# An antibody Fv against bacterial single-strand binding protein

The starting design was an antibody Fv modelled against a bacterial single-strand binding protein, lying across a short helix and the neighbouring strands and loops. Nothing was measured: all structures and binding outcomes here are computational predictions.

Target sequence: MKQEMMNINANLVAEPIFSSFEKDGETVEVVNFALVKKYGKGKEYINCAAYGEKVETAKDFVKGDLIHIFGYFKEREKDGKTYKNFLVKSYNKIEKKENKEEE

Starting design: VH: QVQLVQSGAEVKKPGASVKVSCKASGYTFTDFPMHWVRQAPGQGLEWMGRILIGEGNTKYAPRLQDRVTMTRDTSTSTVYMELSSLRSEDTAVYYCARTGGLTLAYWGQGTTVTVSS VL: DVVMTQSPLSLPVTLGQPASISCKSSQSLPRKNGKIFFNWFQQRPGQSPRRLIYWASKRSSGVPDRFSGSGSGTDFTLKISRVEAEDVGVYYCMQDLGPHGTFGQGTRLEIK

Predicted complex (target, then binder):
């Protein structure tokens, strides 16, 4: 296996998209979401997919949330175009514990 | 079809623990989360928590977080809910429930737990 | 935590007449690709809960079309177009966004 497992923290761009589809007679639950990671003057967008029961973790994600993802990048081809997705093995919302940010 | 069969009724003393089982059949056990919901006599439903079967990850209701433990045994397709430091207010019917469409679709028959001195 | 408040808590209805149950959430429930993680359950006397409606408006398999759900944001409604004797029981709304789901306190439907 040549995939490199990575840990990335980045912010949710928009609400996750929940869907399901049939494959070989079984229903597959899917969540898709995009993250943005900022570097001083630049930005990087990460397109994520999670499958099966783990999609439940994303049910309470809100735009702007800081998300930790663990998994790997995988390329896919569709209609002659190459897509690069982050396949999520585990993930969680990072909650700020500091109260008293000025209102 | 999907069946969730729970263990039998329990009578416990305050301070003890109870472990309720939920045996699943009719589907691929590791593909769906299992939730636990309880109902005190004459009261409404209270969500207790859920477990992701594949990896064993859990989330618990804040009120119960320090007393509840959910586990699974994939070799027997069984989920367990253990509640410790029992109090009389823990007297309830305990249900397991599996998701469908990411919401609670299939329910076990319930397990009555009575906590009395 | 999101508090779900049902009204009425007791609902006596004449057979064949419509019934309506309201559920309000303490926070707006977000729409996720057209889906809201808001559900209705029915519990007949002596039975386990049964899912009636999920995603706020989609009927579960086997649920008669006299049951319908609607609403968004903080306000949700379950309607029964013509109450039948088998509809006696307690009805619960639920939000089930992670990490914690919460239920309303229940509405007891009775035939008067």
């Amino acid at each position: 296996m040549k995939q490199e497992m990575m840990n990335i923290n980045a912010n949710l761009v928009a609400e996750p998209i929940f869907s399901s589809f049939e494959k070989d007679g079984e229903t597959v639950e899917v969540v898709n979401f995009a993250l943005v990671k900022k570097y001083g003057k630049g930005k990087e967008y990460i397109n994520c997919a999670a499958y099966g029961e783990k999609v439940e973790t994303a049910k309470d994600f809100v735009k702007g949330d800081l998300i930790h993802i663990f998994g790997y990048f995988k390329e896919r081809e569709k209609d002659g175009k190459t897509y690069k997705n982050f396949l999520v093995k585990s993930y969680n919302k990072i909650e700020k514990k500091e109260n008293k940010e000025e209102e | 079809q999907v069946q969730l069969v729970q263990s039998g009724a329990e009578v416990k003393k305050p301070g003890a623990s109870v472990k309720v089982s939920c045996k699943a059949s009719g589907y691929t056990f590791t593909d769906f989360p299992m939730h636990w919901v309880r109902q005190a006599p004459g009261q409404g439903l209270e969500w207790m928590g859920r477990i992701l079967i594949g990896e064993g990850n859990t989330k618990y209701a804040p009120r119960l977080q320090d007393r509840v433990t959910m586990t699974r045994d994939t070799s027997t397709s069984t989920v367990y809910m253990e509640l410790s430091s029992l109090r009389s207010e823990d007297t309830a019917v305990y249900y397991c429930a599996r998701t469908g469409g990411l919401t609670l679709a299939y329910w076990g028959q319930g397990t009555t737990v009575t906590v009395s001195s | 935590d999101v508090v779900m408040t049902q009204s009425p808590l007791s609902l006596p209805v004449t057979l064949g007449q419509p019934a309506s149950i309201s559920c309000k959430s303490s926070q707006s429930l977000p729409r996720k690709n057209g889906k809201i993680f808001f559900n209705w359950f029915q519990q007949r006397p002596g039975q386990s809960p049964r899912r009636l409606i999920y995603w706020a408006s989609k009927r579960s398999s086997g649920v008669p079309d006299r049951f319908s759900g609607s609403g968004s944001g903080t306000d949700f409604t379950l309607k029964i177009s013509r109450v039948e004797a088998e509809d006696v029981g307690v009805y619960y709304c639920m939000q089930d966004l992670g990490p914690h789901g919460t239920f309303g306190q229940g509405t007891r439907l009775e035939i008067k």

Residues are numbered sequentially along each chain. Heavy-chain P33, H35, L52, I53 and G54 gathered around target E53 and E56 on the helix, while heavy-chain L102 lay against target F18, E29 and V55. Light-chain K32, N33, K35 and F37 lined the region around target F18, and light-chain D96 formed a salt bridge with target K59.

## The loops around target F18 and the helix

Round 1 combined heavy-chain F32S and L102I. F32 had grazed target E53, while L102 had supplemented its packing with a backbone hydrogen bond to target K59. Checked in silico, the pair looked like a large downgrade and was dropped. No reliable pose emerged, so the effects of removing a ring and moving a side-chain branch could not be traced.

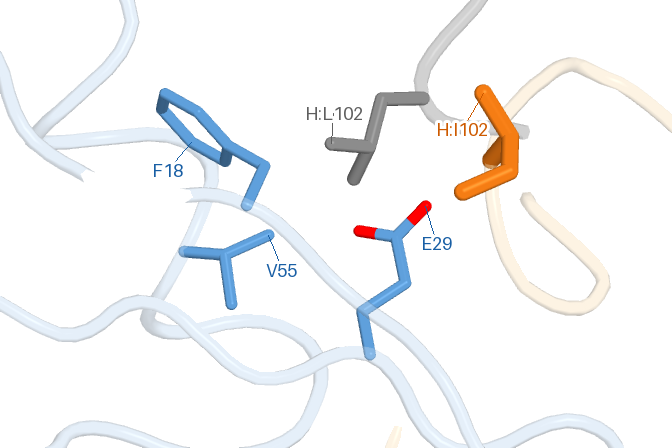
Heavy-chain L102I beside target F18, E29 and V55, with the old side chain gray, the new one orange and target residues blue. Each close-up shows one of several predicted models, with close polar atoms joined by dashes; the discussion ignores those that don't recur across predictions.

Round 2 made heavy-chain I53K and L102E with light-chain K32Y. The I53 backbone had bonded to target E53, both L102 and K32 had touched target F18, and K32 had bonded to the target F61 backbone. Carrying these edits, the binder was predicted to bind far worse than the start. It could not be placed confidently, though a glutamate beside target E29 may have been repelled.

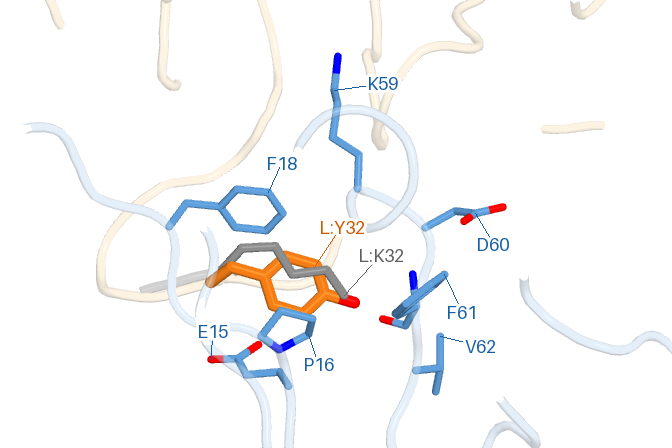
Light-chain K32Y, laid onto the earlier pose, near target E15, F18, K59 and F61.

Round 3 joined heavy-chain L102I to light-chain D96A and P99R. L102 and D96 had both bonded to target K59, and P99 had brushed target D60. With these edits in place, the modelled binder appeared to fall far short of the start. Its pose was uncertain. Alanine cannot keep the salt bridge to K59, a plausible cost that was not isolated.

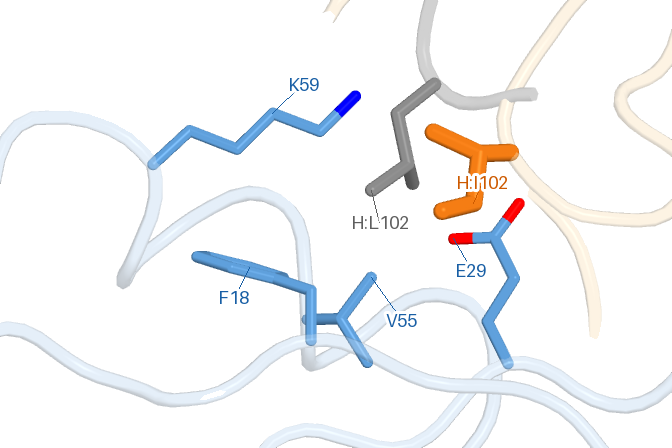
Heavy-chain L102I with target F18, E29, V55 and K59.

Round 4 introduced heavy-chain P33Y and G54Y with light-chain F37Q. P33 had rested on target E53 and E56, the G54 backbone had bonded to E53, and F37 had covered target F18 and K59. Should these edits be made, recognition was expected to deteriorate sharply, so the start remained the best design so far. No dependable pose was found. The tyrosines may have crowded the helix, or glutamine may have replaced the ring's packing poorly.

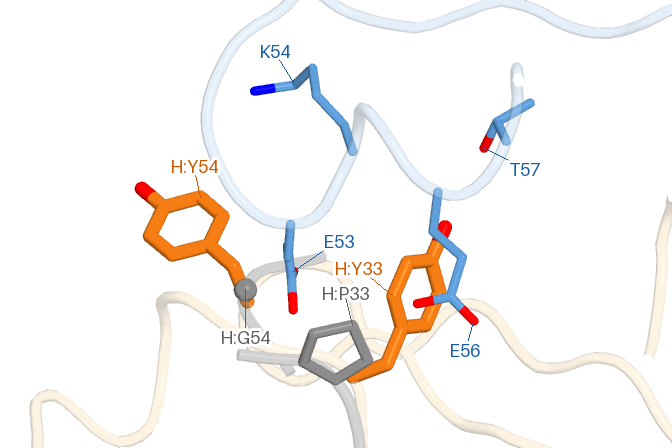
Heavy-chain G54Y and P33Y, laid onto the earlier pose, beside target E53, K54, E56 and T57.

## CDR-H1 and the strand bearing target E26

Round 5 made the single edit heavy-chain D31F, at an aspartate that had scarcely reached target E53. As a result, predicted affinity increased, and the edit was carried forward. F31 lay against target E26 and shared a backbone-to-backbone hydrogen bond with E53. Heavy-chain T28 gained hydrogen bonds to E26, and heavy-chain L102 gained packing against target K59. In this background, an uncharged ring probably suited the acidic surface better than a carboxylate.

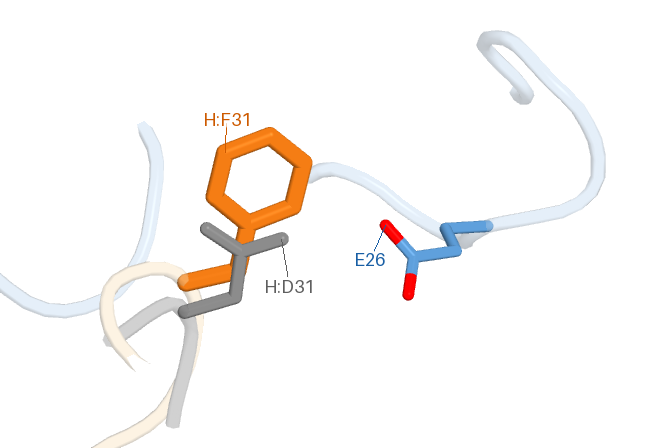
Heavy-chain D31F beside target E26.

Round 6 tested heavy-chain F32K, where the ring had lightly touched target T27 and E53. The modelled interface was plausibly as stable as before, and the edit was not kept. Lysine formed a hydrogen bond to the T27 backbone, perhaps trading one modest contact for another.

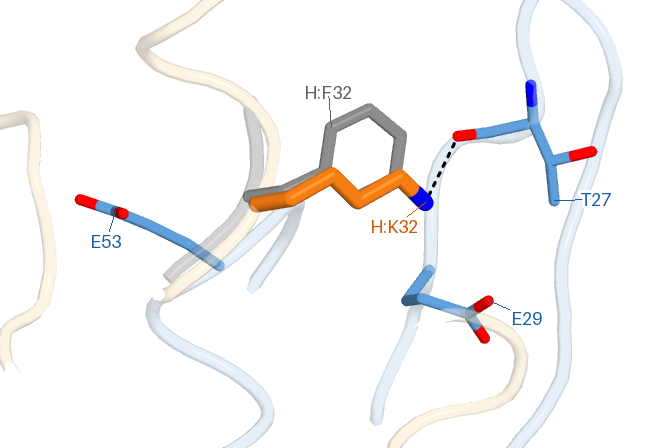
Heavy-chain F32K with target T27, E29 and E53.

## CDR-H3 and its neighbouring loops

Round 7 combined heavy-chain I53P and G101D with light-chain L97S. The I53 backbone had bonded to target E53, G101 had skimmed target E29, and L97 had leaned on target K59 and D60. In silico, the set looked like an upgrade on the best design so far, and all three edits were retained. Each new residue made only marginal contact. Heavy-chain F32 gained packing against target E26 and heavy-chain E55 a backbone bond to E53, while light-chain D96 lost its backbone bond to K59. These exchanges did not clearly explain the gain.

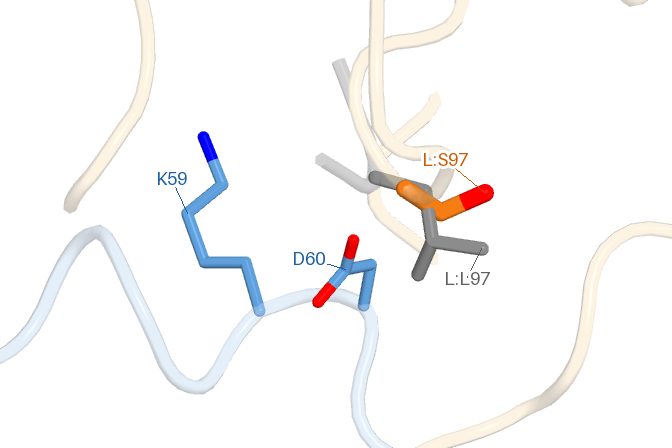
Light-chain L97S beside target K59 and D60.

Round 8 paired heavy-chain L102F and L104I. L102 had contacted target F18, E29, V55 and K59, whereas L104 had no lasting target contact. Carrying both edits, the binder was predicted to bind better than the best design so far, and replaced it. F102 no longer packed against K59, but reached target S19 and added a backbone bond to E29. Heavy-chain F32 shifted from target E26 to E29, and heavy-chain R50 formed a salt bridge with target E56, although heavy-chain E55 approached the like-charged target E53. The broader ring, an indirect effect of I104, or both may have helped.

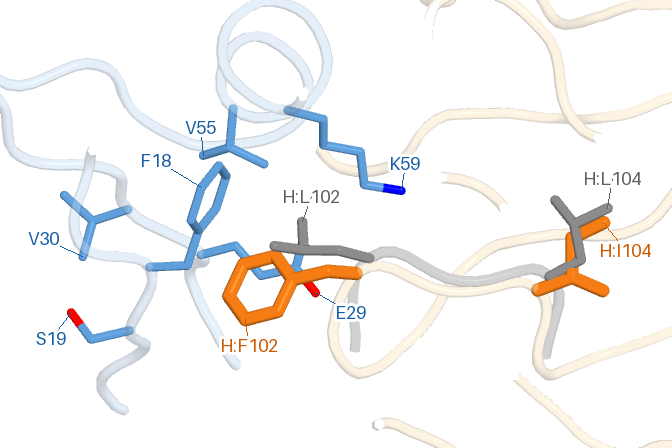
Heavy-chain L102F and L104I with target F18, S19, E29, V55 and K59.

Round 9 made heavy-chain F32S and G54K with light-chain G98Y. F32 had rested on target E29, the G54 backbone had bonded to target E53, and G98 had grazed target D60. With these edits in place, the modelled binder appeared to underperform the best design so far by a wide margin. The new lysine packed against E53 and the tyrosine against target D60 and V62, but serine lost the E29 packing. The heavy-chain R50 salt bridge and T28 backbone bond also vanished. Replacing glycines may have distorted the loops, outweighing the added contacts.

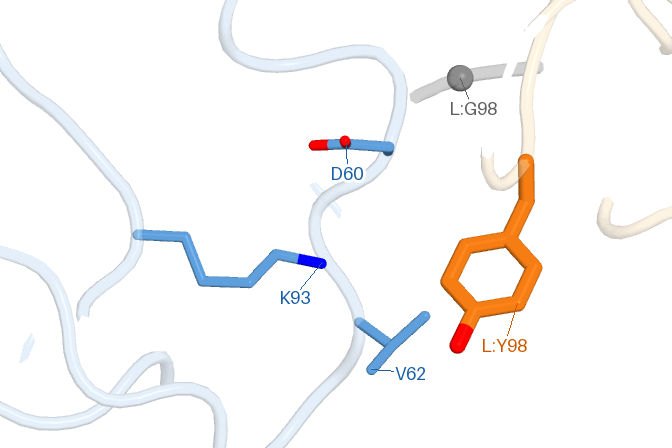
Light-chain G98Y near target D60, V62 and K93, with the old binder laid onto the new pose.

## CDR-L1 and the heavy-chain aromatic contacts

Round 10 tested light-chain K35F, at a lysine that had hydrogen-bonded to the target F18 backbone. Should this edit be made, recognition was expected to continue essentially unaltered, and it was not adopted. The new ring lay against F18 while light-chain N33 bonded to that backbone, possibly compensating for the lysine.

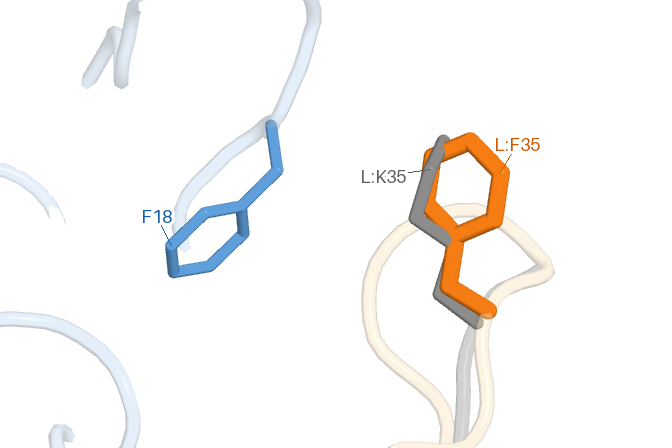
Light-chain K35F beside target F18.

Round 11 combined heavy-chain F102L with light-chain K32P. F102 had covered target F18, S19, E29 and V55. K32 had touched F18, formed a salt bridge with target E15 and bonded to the target K59 and F61 backbones. After both edits, predicted affinity held, and neither was kept. Leucine retained F18 and E29, and proline only F18. New hydrogen bonds from light-chain N33 to F18 and light-chain S97 to target D60 may have offset the losses.

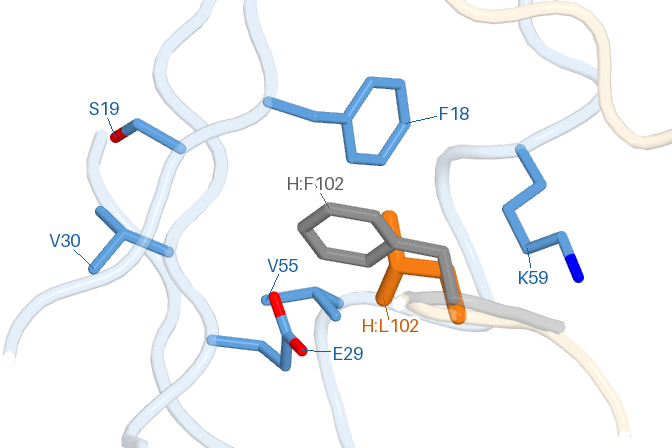
Heavy-chain F102L with target F18, S19, E29, V55 and K59.

Round 12 introduced heavy-chain F31Y and L52F with light-chain F37L. F31 had lain against target E26, L52 against target E53 and E56, and F37 against target F18 and K59. The computed interface was plausibly far less stable than that of the best design so far. No trustworthy pose was obtained. Although all three edits were chemically conservative, added bulk at the helix or reduced bulk at F18 may have spoiled the fit.

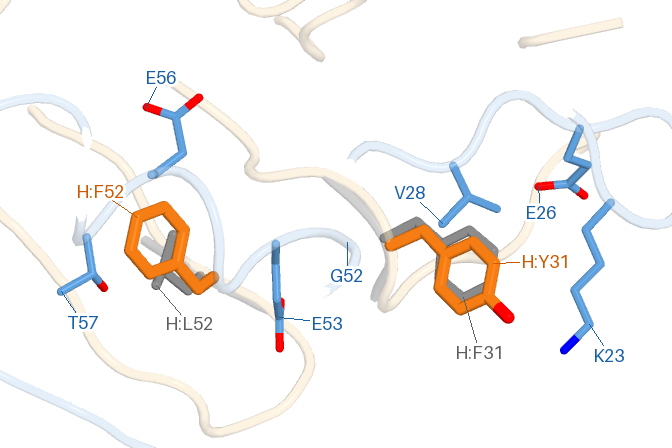
Heavy-chain F31Y and L52F near target E26, V28, E53 and E56.

Round 13 paired heavy-chain F31Y and F32N, at rings that had met target E26 and E29, respectively. Checked computationally, the pair looked like a wash and was set aside. Y31 kept the E26 packing and the backbone bond with target E53, and also reached target V28, while N32 made little contact. This tolerance suggested that heavy-chain L52F or light-chain F37L had been the likelier problem in round 12.

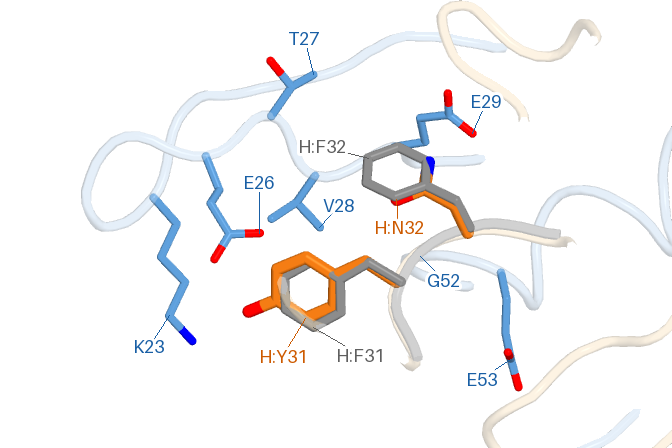
Heavy-chain F31Y and F32N near target E26, V28, E29 and E53.

Round 14 made heavy-chain F102R alone, replacing the ring that had spanned target F18, S19, E29 and V55. Carrying arginine, the binder was predicted to bind worse than the best design so far. R102 kept F18 and formed a salt bridge with E29, but lost S19, V55 and its backbone bonds to target E29 and K59. Heavy-chain F32 and D101 also let go of E29. The charge pair and some new light-chain hydrogen bonds apparently could not repay this disruption of a partly nonpolar site.

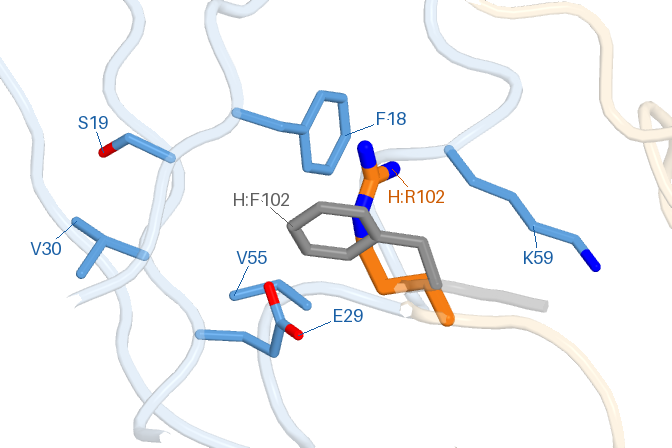
Heavy-chain F102R with target F18, S19, E29, V55 and K59.

Round 15 combined heavy-chain F31D with light-chain K32P. F31 had rested on target E26, and K32 had engaged target E15, F18, K59 and F61. With both edits in place, the modelled binder appeared to match the best design so far, which was retained. D31 kept the backbone bond with target E53 but placed a like charge near E26, and proline touched only F18. Heavy-chain T28 and F102 each lost a backbone bond, while light-chain N33 gained a bond to F18. The contacts did not explain the tie, which suggested that the benefit of F31 depended on its background.

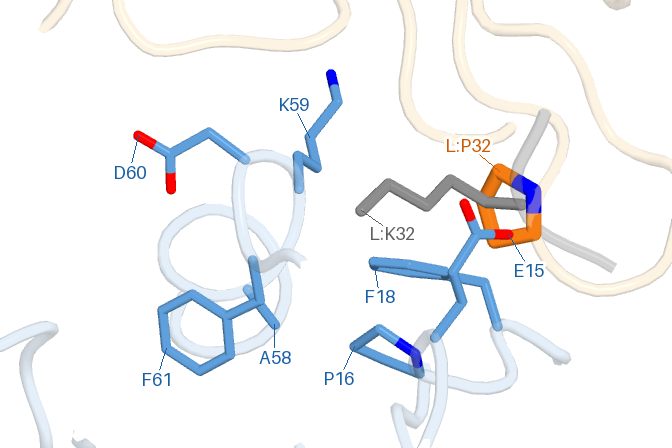
Light-chain K32P near target E15, F18, K59 and F61.

## The interface as a whole

The best design overall came from round 8 and carried heavy-chain D31F, I53P, G101D, L102F and L104I with light-chain L97S. It was modelled with confidence and predicted to bind far better than the start.

Final design: VH: QVQLVQSGAEVKKPGASVKVSCKASGYTFTFFPMHWVRQAPGQGLEWMGRILPGEGNTKYAPRLQDRVTMTRDTSTSTVYMELSSLRSEDTAVYYCARTGDFTIAYWGQGTTVTVSS VL: DVVMTQSPLSLPVTLGQPASISCKSSQSLPRKNGKIFFNWFQQRPGQSPRRLIYWASKRSSGVPDRFSGSGSGTDFTLKISRVEAEDVGVYYCMQDSGPHGTFGQGTRLEIK

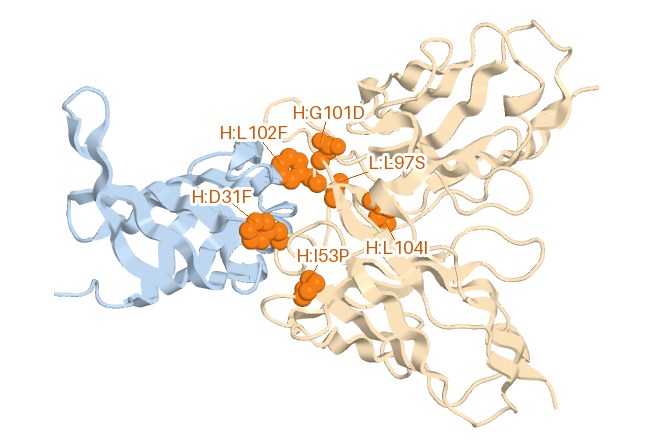
The final complex, with the target pale blue, the binder pale orange and side chains that differ from the start as orange spheres.

The predictions favored phenylalanine or leucine at heavy-chain 102, against target F18, E29 and V55. Around the helix, they favored keeping heavy-chain P33, L52 and G54 beside target E53, heavy-chain R50 opposite target E56, and aromatic light-chain F37 and acidic light-chain D96 at target K59. Support for those helix contacts came from the models and combined edits only. An aromatic residue at heavy-chain 31 suited target E26 without being indispensable, and heavy-chain 32 and light-chain 32 and 35 tolerated some quite different side chains.

The predictions disfavored arginine at heavy-chain 102, despite its salt bridge. With less certainty, because other edits accompanied them, they also argued against glutamate or isoleucine there, serine at heavy-chain 32, larger residues at heavy-chain 33, 52 and 54, and loss of the light-chain F37 ring or D96 charge. Overall, they favored nonpolar packing around target F18 and compact residues along the helix, with the surrounding backbone hydrogen bonds largely preserved.